# Fitting a minibinder to a snail globin

The binder covered a mostly helical surface on a globin from *Pomacea canaliculata*. This site combined hydrophobic leucine, isoleucine and phenylalanine side chains with acidic groups, a histidine, an asparagine and the beginning of the chain.

Target sequence: MVITRSWKCFYEKVCSFGVYEFLNLLTDLPEYEEAMRLIKLTSSYKFLSAMDFNAHFLSMLTIIEKCMARLEVDDLPLLEDILHKVGTDHIGRGVNPENFDLVIPPMVAGMKQMLEDKWTEKEDIAWTNFFTLMIHIMQEPAWSTSSIT

Starting sequence of the 84-residue minibinder: MPASPASLSEFFARLEAIARRRKGSADAPITYADFSEAKKAFLRRDPSPEVKAALKKIRDAFIRRIPRGGEFDSLEDLLEVLRR

A model of the two together, with the target as the first chain:
Amino acid sequence: MVITRSWKCFYEKVCSFGVYEFLNLLTDLPEYEEAMRLIKLTSSYKFLSAMDFNAHFLSMLTIIEKCMARLEVDDLPLLEDILHKVGTDHIGRGVNPENFDLVIPPMVAGMKQMLEDKWTEKEDIAWTNFFTLMIHIMQEPAWSTSSIT
Amino acid sequence: MPASPASLSEFFARLEAIARRRKGSADAPITYADFSEAKKAFLRRDPSPEVKAALKKIRDAFIRRIPRGGEFDSLEDLLEVLRR
């Protein structure tokens, strides 16, 4: 499927290209600059340095891989547990849950640039949907809506 | 008079409008991004527990479709989720 194919391609490129080279690519994108501007205006990211961002990026890749593994075996309770814990941990660090989705545009743009001609409108839609869903589940512990948690 | 309670009919009308605007077509696929946009605005109206449960059922259906791009081909296909 689209997500599985593009994730495999992206992962192989990151392994050969280097995680830090991908992070350098991200920091040159207008989508990244806009996300950082909004994060600085709306949250306390004082200790999110370049090193903290690199460690955070590696954690994001691990979370994506775990989520895909749970989807493969249709284990929605475990998928929810993983993402609820990620969301709760971010809230505990003082990250505003309404800002969780600020990472979506730079991540999609970074993957698009790394995958070049292997990235089409289908990938754009699918990865935007996947990240939106992941972020939405991460936000559920912060919301007062019982039907979503 | 107070505003009417939010209903699933209103939710689906909004969802369809969002999807049509994105694609410019009545046959637009329904994406999770469309659903999330409609849901955020709709939840501010404090819908009934029955409506909230239906929205969660739809969210779970989208989770299962993420490997296939997180889409339903039509609103009718999405509505079938609630009949199960």

On the binder's third helix, I63 and I66 lay against the hydrophobic patch, R59 formed salt bridges with target E80 and E140, and R64 paired with target D74. From the second helix, Y32 hydrogen-bonded to target H136.

All structures and changes in binding were computed, not measured. Each candidate was made from the best design so far, the incumbent, and compared with it.

## K52L+I66V

With K52L+I66V, the binder was predicted to bind about equally well. Position 52 made no lasting contact either way. The smaller V66 kept target F130 and L133 but traded target L71 for N129, while binder G69 lost its backbone hydrogen bond to that asparagine. The starting design remained the incumbent.

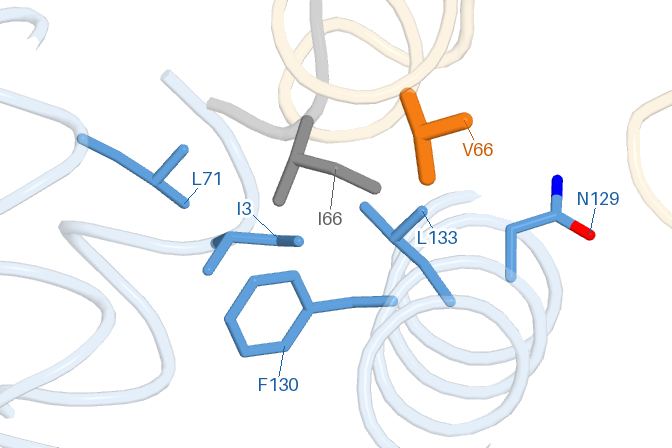
I66V is shown beside target L71, F130 and L133, with the old side chain gray, the new one orange and target residues blue. Only one of the repeated predictions is pictured each time, with dashes for its possible hydrogen bonds; the text follows the consensus of the predictions, so the two can differ.

## S36L+D60E

The model indicated that S36L+D60E greatly strengthened the interface. On the second helix, S36 had only grazed target T132, whereas leucine rested against target H136. Position 60 stayed against target L76, and binder E71 gained a hydrogen bond to target N129. Covering the histidine ring with a larger nonpolar group plausibly helped, although neither mutation was tested alone. Both were carried forward.

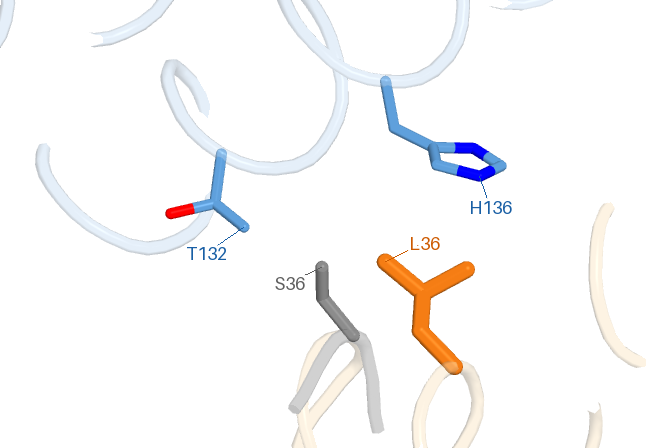
S36L is shown with target T132 and H136.

## I66L+R68E

Introduced into the incumbent, I66L+R68E produced a gain in predicted binding. L66 met the same target residues as isoleucine had, L71, F130 and L133, and loop position 68 stayed against target M1. Binder P67 newly reached target L71. Leucine branches farther from the backbone and may have fitted the patch better, but the charge reversal could also have contributed. This candidate became the incumbent.

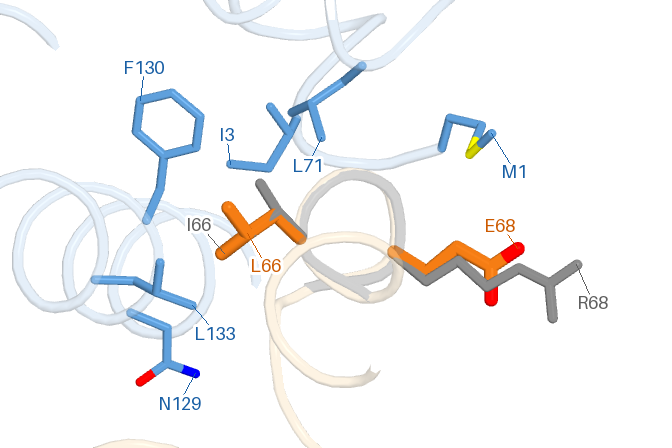
I66L+R68E is shown with target M1, L71, F130 and L133.

## R59I+G69F

The R59I+G69F mutations severely compromised predicted affinity. The binder could no longer be placed reliably, so its new contacts were unknown. Isoleucine could not replace arginine's salt bridges to target E80 and E140, and phenylalanine may have distorted the loop where G69 had bonded to target N129. Neither mutation was kept.

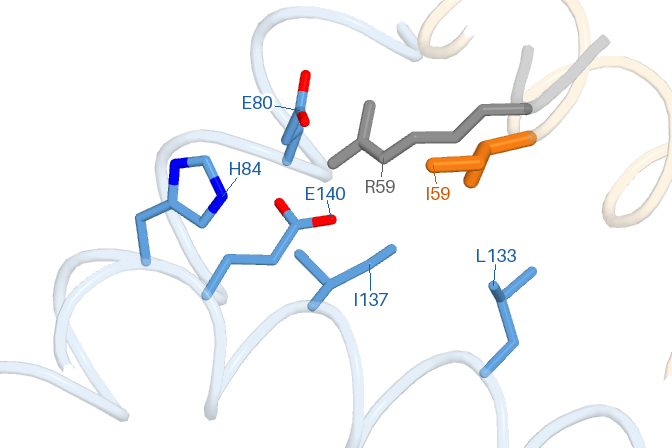
R59I is shown with target E80, I137 and E140.

## G69D+G70F

With G69D+G70F, the binder was expected to bind far worse. Again, no dependable arrangement of the complex emerged. Both glycines had lain by target N129, with G69 supplying a backbone hydrogen bond. Glycine permits turns and close approaches that other residues resist, which this loop may have needed. The incumbent stood.

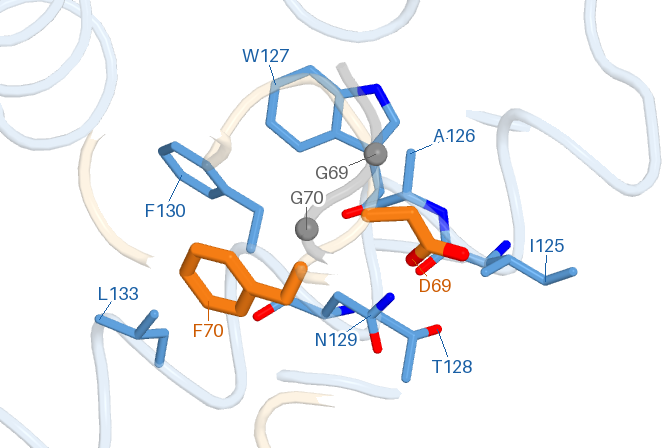
G69D+G70F is overlaid on the earlier design's pose, near target I125, A126 and N129.

## D46E+I63V

According to the model, D46E+I63V weakened the interface. Loop position 46 had no persistent contact before or after. I63 had touched target L76, L79, L133 and I137, but valine reached only L76 and L133, suggesting that it underfilled the patch. Binder E71 also lost its hydrogen bond to target N129. The pair was discarded.

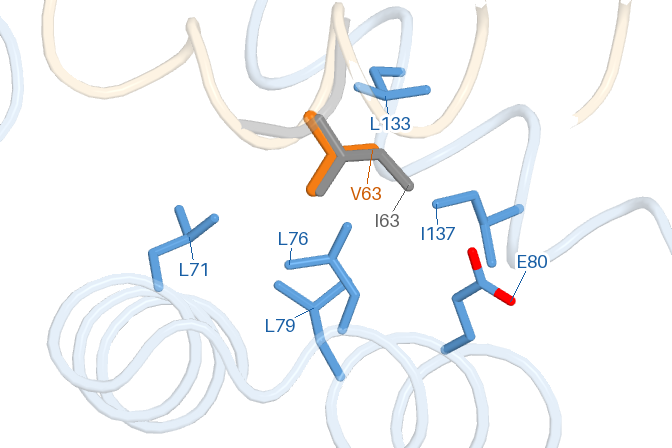
I63V is shown among target L76, L79, L133 and I137.

## R64Y+E68D+E71L

Placed in the incumbent, R64Y+E68D+E71L produced a loss in computed binding. Y64 still touched target L76 but lacked the salt bridge to target D74, and the shorter D68 scarcely reached target M1. Leucine at binder position 71 stayed against target I125 and N129 without glutamate's hydrogen bond. New backbone hydrogen bonds linking binder Y32 and G70 to target N129 apparently did not compensate, and the candidate was dropped.

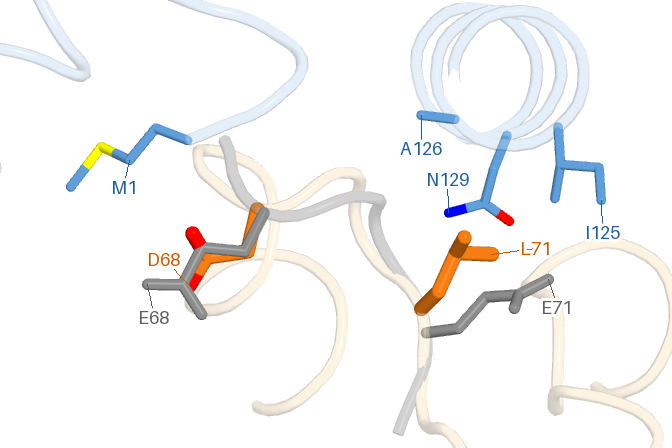
E68D+E71L is shown with target M1, I125 and N129.

## Y32Q+R59V+F62Y

The Y32Q+R59V+F62Y mutations sharply reduced modelled affinity. Q32 left target L133 and H136 to bond with the backbone of target N129. V59 lost the salt bridges, and Y62 lost phenylalanine's faint contact with target L133. The whole binder shifted, and I63 parted from target L79 and I137. No single cause could be assigned, and the incumbent was retained.

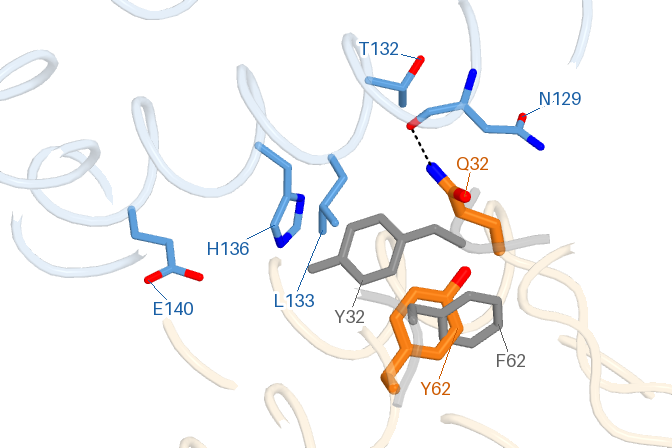
Y32Q+F62Y is shown with target N129, L133 and H136.

## R59A+L66N

Once R59A+L66N was made, the binder was predicted to bind much worse. Its position on the target became uncertain. Alanine removed the charge facing target E80 and E140, while asparagine put a polar amide where leucine had met target L71, F130 and L133. Either change could have been costly, and neither was adopted.

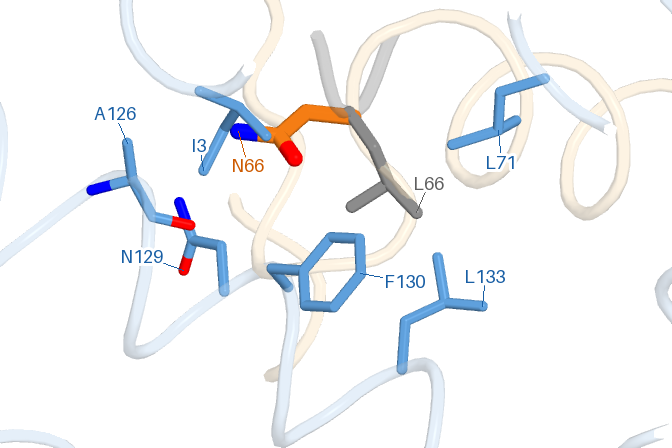
L66N is overlaid on the earlier design's pose, beside target L71, F130 and L133.

## I18V+T31S+K39A

In the model, I18V+T31S+K39A strengthened the interface. V18 on the first helix and A39 on the second made no stable target contact, like the residues they replaced, and loop residue S31 merely brushed target N129. These local contacts did not explain the gain.

Elsewhere, binder F35, L43 and R59 gained contacts with target I148, S146 and I137, respectively, while binder I63 lost target L79 and I137, and binder E71 lost target I125. Closer engagement of the target's C-terminal tail may have outweighed the losses. All three mutations entered the incumbent.

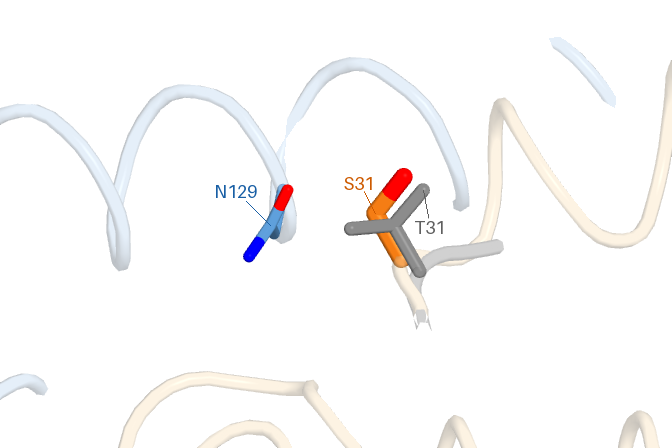
T31S is shown beside target N129.

## L36I+P67G

Introducing L36I+P67G produced a large loss in predicted binding. I36 still touched target H136, but binder Y32 lost its hydrogen bond to that residue. P67 had rested on target L71 and made backbone hydrogen bonds with target V2 and I3; glycine kept only the bond to V2. Proline's rigid ring may have held the loop in register, although altered branching at position 36 could also have mattered. The candidate was set aside.

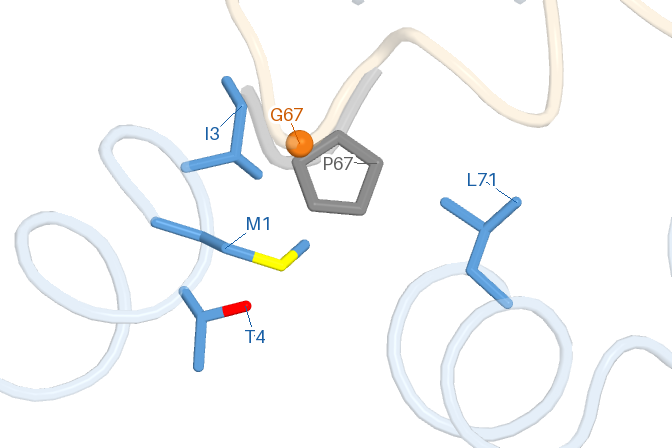
P67G is shown with target M1, I3 and L71.

## L36N+E60F+R64H

The L36N+E60F+R64H mutations greatly compromised computed affinity. N36 hydrogen-bonded to target H136, F60 lay against target L76 and E80, and H64 replaced the salt bridge to target D74 with a hydrogen bond. Binder P67 also slipped off target L71. The new hydrogen bonds were perhaps poor substitutes for nonpolar packing and charge pairing, since polar groups must shed water to form them. The incumbent was unchanged.

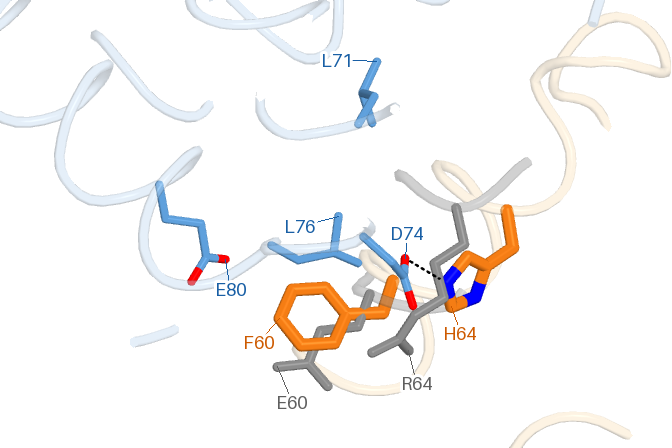
E60F+R64H is shown with target D74, L76 and E80.

## S31T+E68R

With S31T+E68R, the binder was expected to bind about as well as before. Both mutations restored starting residues. Position 31 still skimmed target N129, and R68 lay against target M1, which E68 by then hardly reached. The tie suggested that these positions were tolerant and that their earlier companion mutations had mattered more. The incumbent kept S31 and E68.

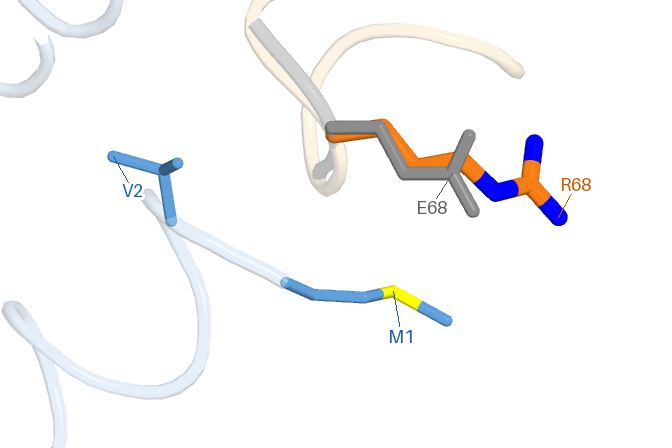
E68R is shown beside target M1 and V2.

## A33L+E60K

The model indicated that A33L+E60K weakened the interface. On the second helix, L33 made fuller contact with target T132 than alanine had. K60 kept target L76 and removed a negative charge near target E80. Both changes looked favorable locally, but binder L43 lost target S146 and binder R59 lost target I137. These indirect losses may have dominated. Neither mutation was retained.

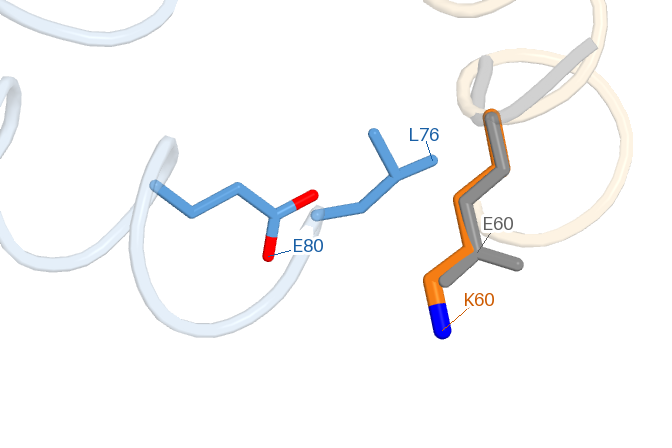
E60K is shown with target L76 and E80.

## R44Q+G70H

Added to the incumbent, R44Q+G70H produced a large loss in modelled binding. On the second helix, position 44 lost its backbone hydrogen bond to target T145. H70 made no lasting contact, and its binder neighbors G69 and E71 both lost their hydrogen bonds to target N129. This again suggested a loop intolerant of bulk, although the lost link to the tail offered another explanation. The incumbent stood.

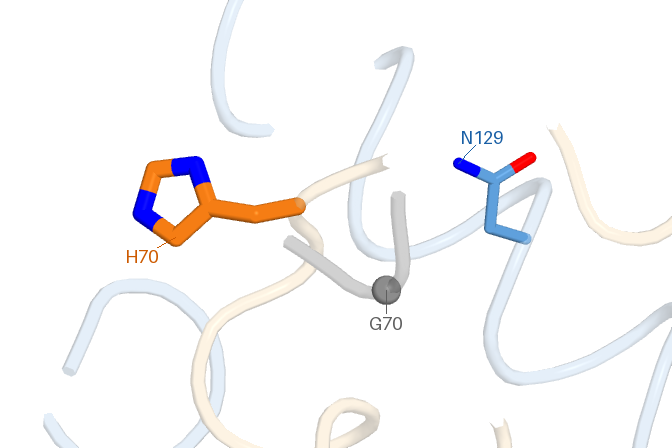
G70H is shown near target N129.

## A3R+L36S+E60D

The A3R+L36S+E60D mutations sharply lowered predicted affinity. Binder position 3 stayed out of steady contact, S36 scarcely reached target H136, and D60 remained against target L76 and near the like-charged E80. Binder K56 gained a salt bridge to target E80, while binder R59 lost target I148. The result supported the value of the earlier S36L+D60E pair without separating its members. The candidate was rejected.

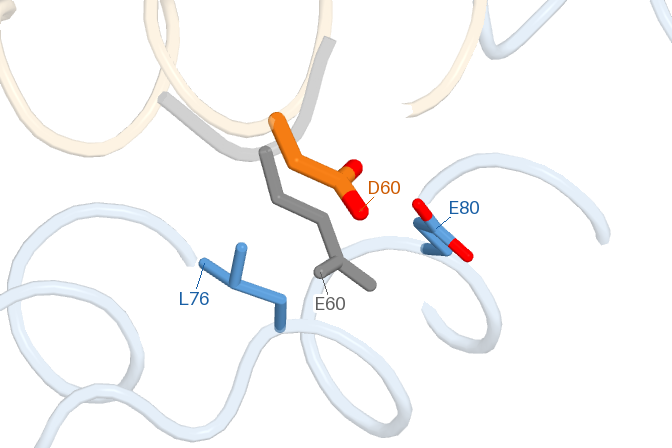
E60D is shown with target L76 and E80.

## The resulting design

The best design overall carried I18V+T31S+S36L+K39A+D60E+I66L+R68E. It was predicted to bind far better than the start, with a confidently modelled interface.

Final sequence: MPASPASLSEFFARLEAVARRRKGSADAPISYADFLEAAKAFLRRDPSPEVKAALKKIREAFIRRLPEGGEFDSLEDLLEVLRR

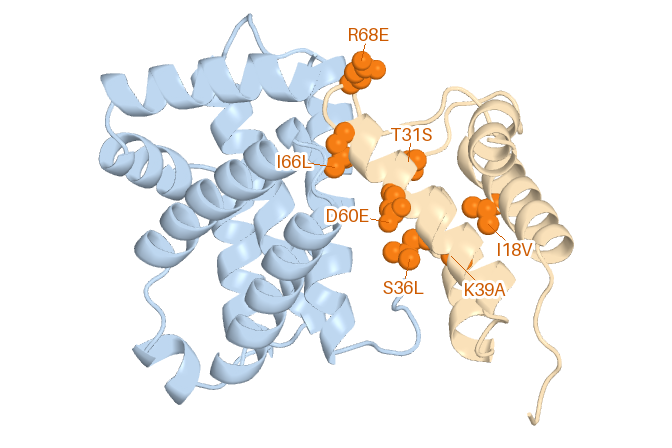
The final complex is shown with the target pale blue, the binder pale orange and side chains that differ from the start as orange spheres.

## What the predictions favored

Because mutations always came in groups, the preferences at single positions remained inferences. The predictions favored substantial aliphatic side chains, binder I63 and L66, over target L71, L76, F130 and L133. Alongside them they favored arginines, R59 facing target E80 and E140, and R64 facing target D74. Target H136 was best served by binder Y32, aromatic and able to hydrogen-bond, together with nonpolar L36. Glutamate was retained at binder position 60 despite the nearby negative charge.

In the binder's loop, the favored arrangement was rigid P67 against the target's N-terminus, glycines at 69 and 70, and polar E71 beside target N129. Binder F35, L43 and R44 extended the interface to the target's tail.

The changes to avoid were those that accompanied predicted losses: removing either interface-flanking arginine at 59 or 64, shortening I63, putting polar residues at 36 or 66, replacing the loop's proline with glycine, and crowding its glycine positions with large side chains.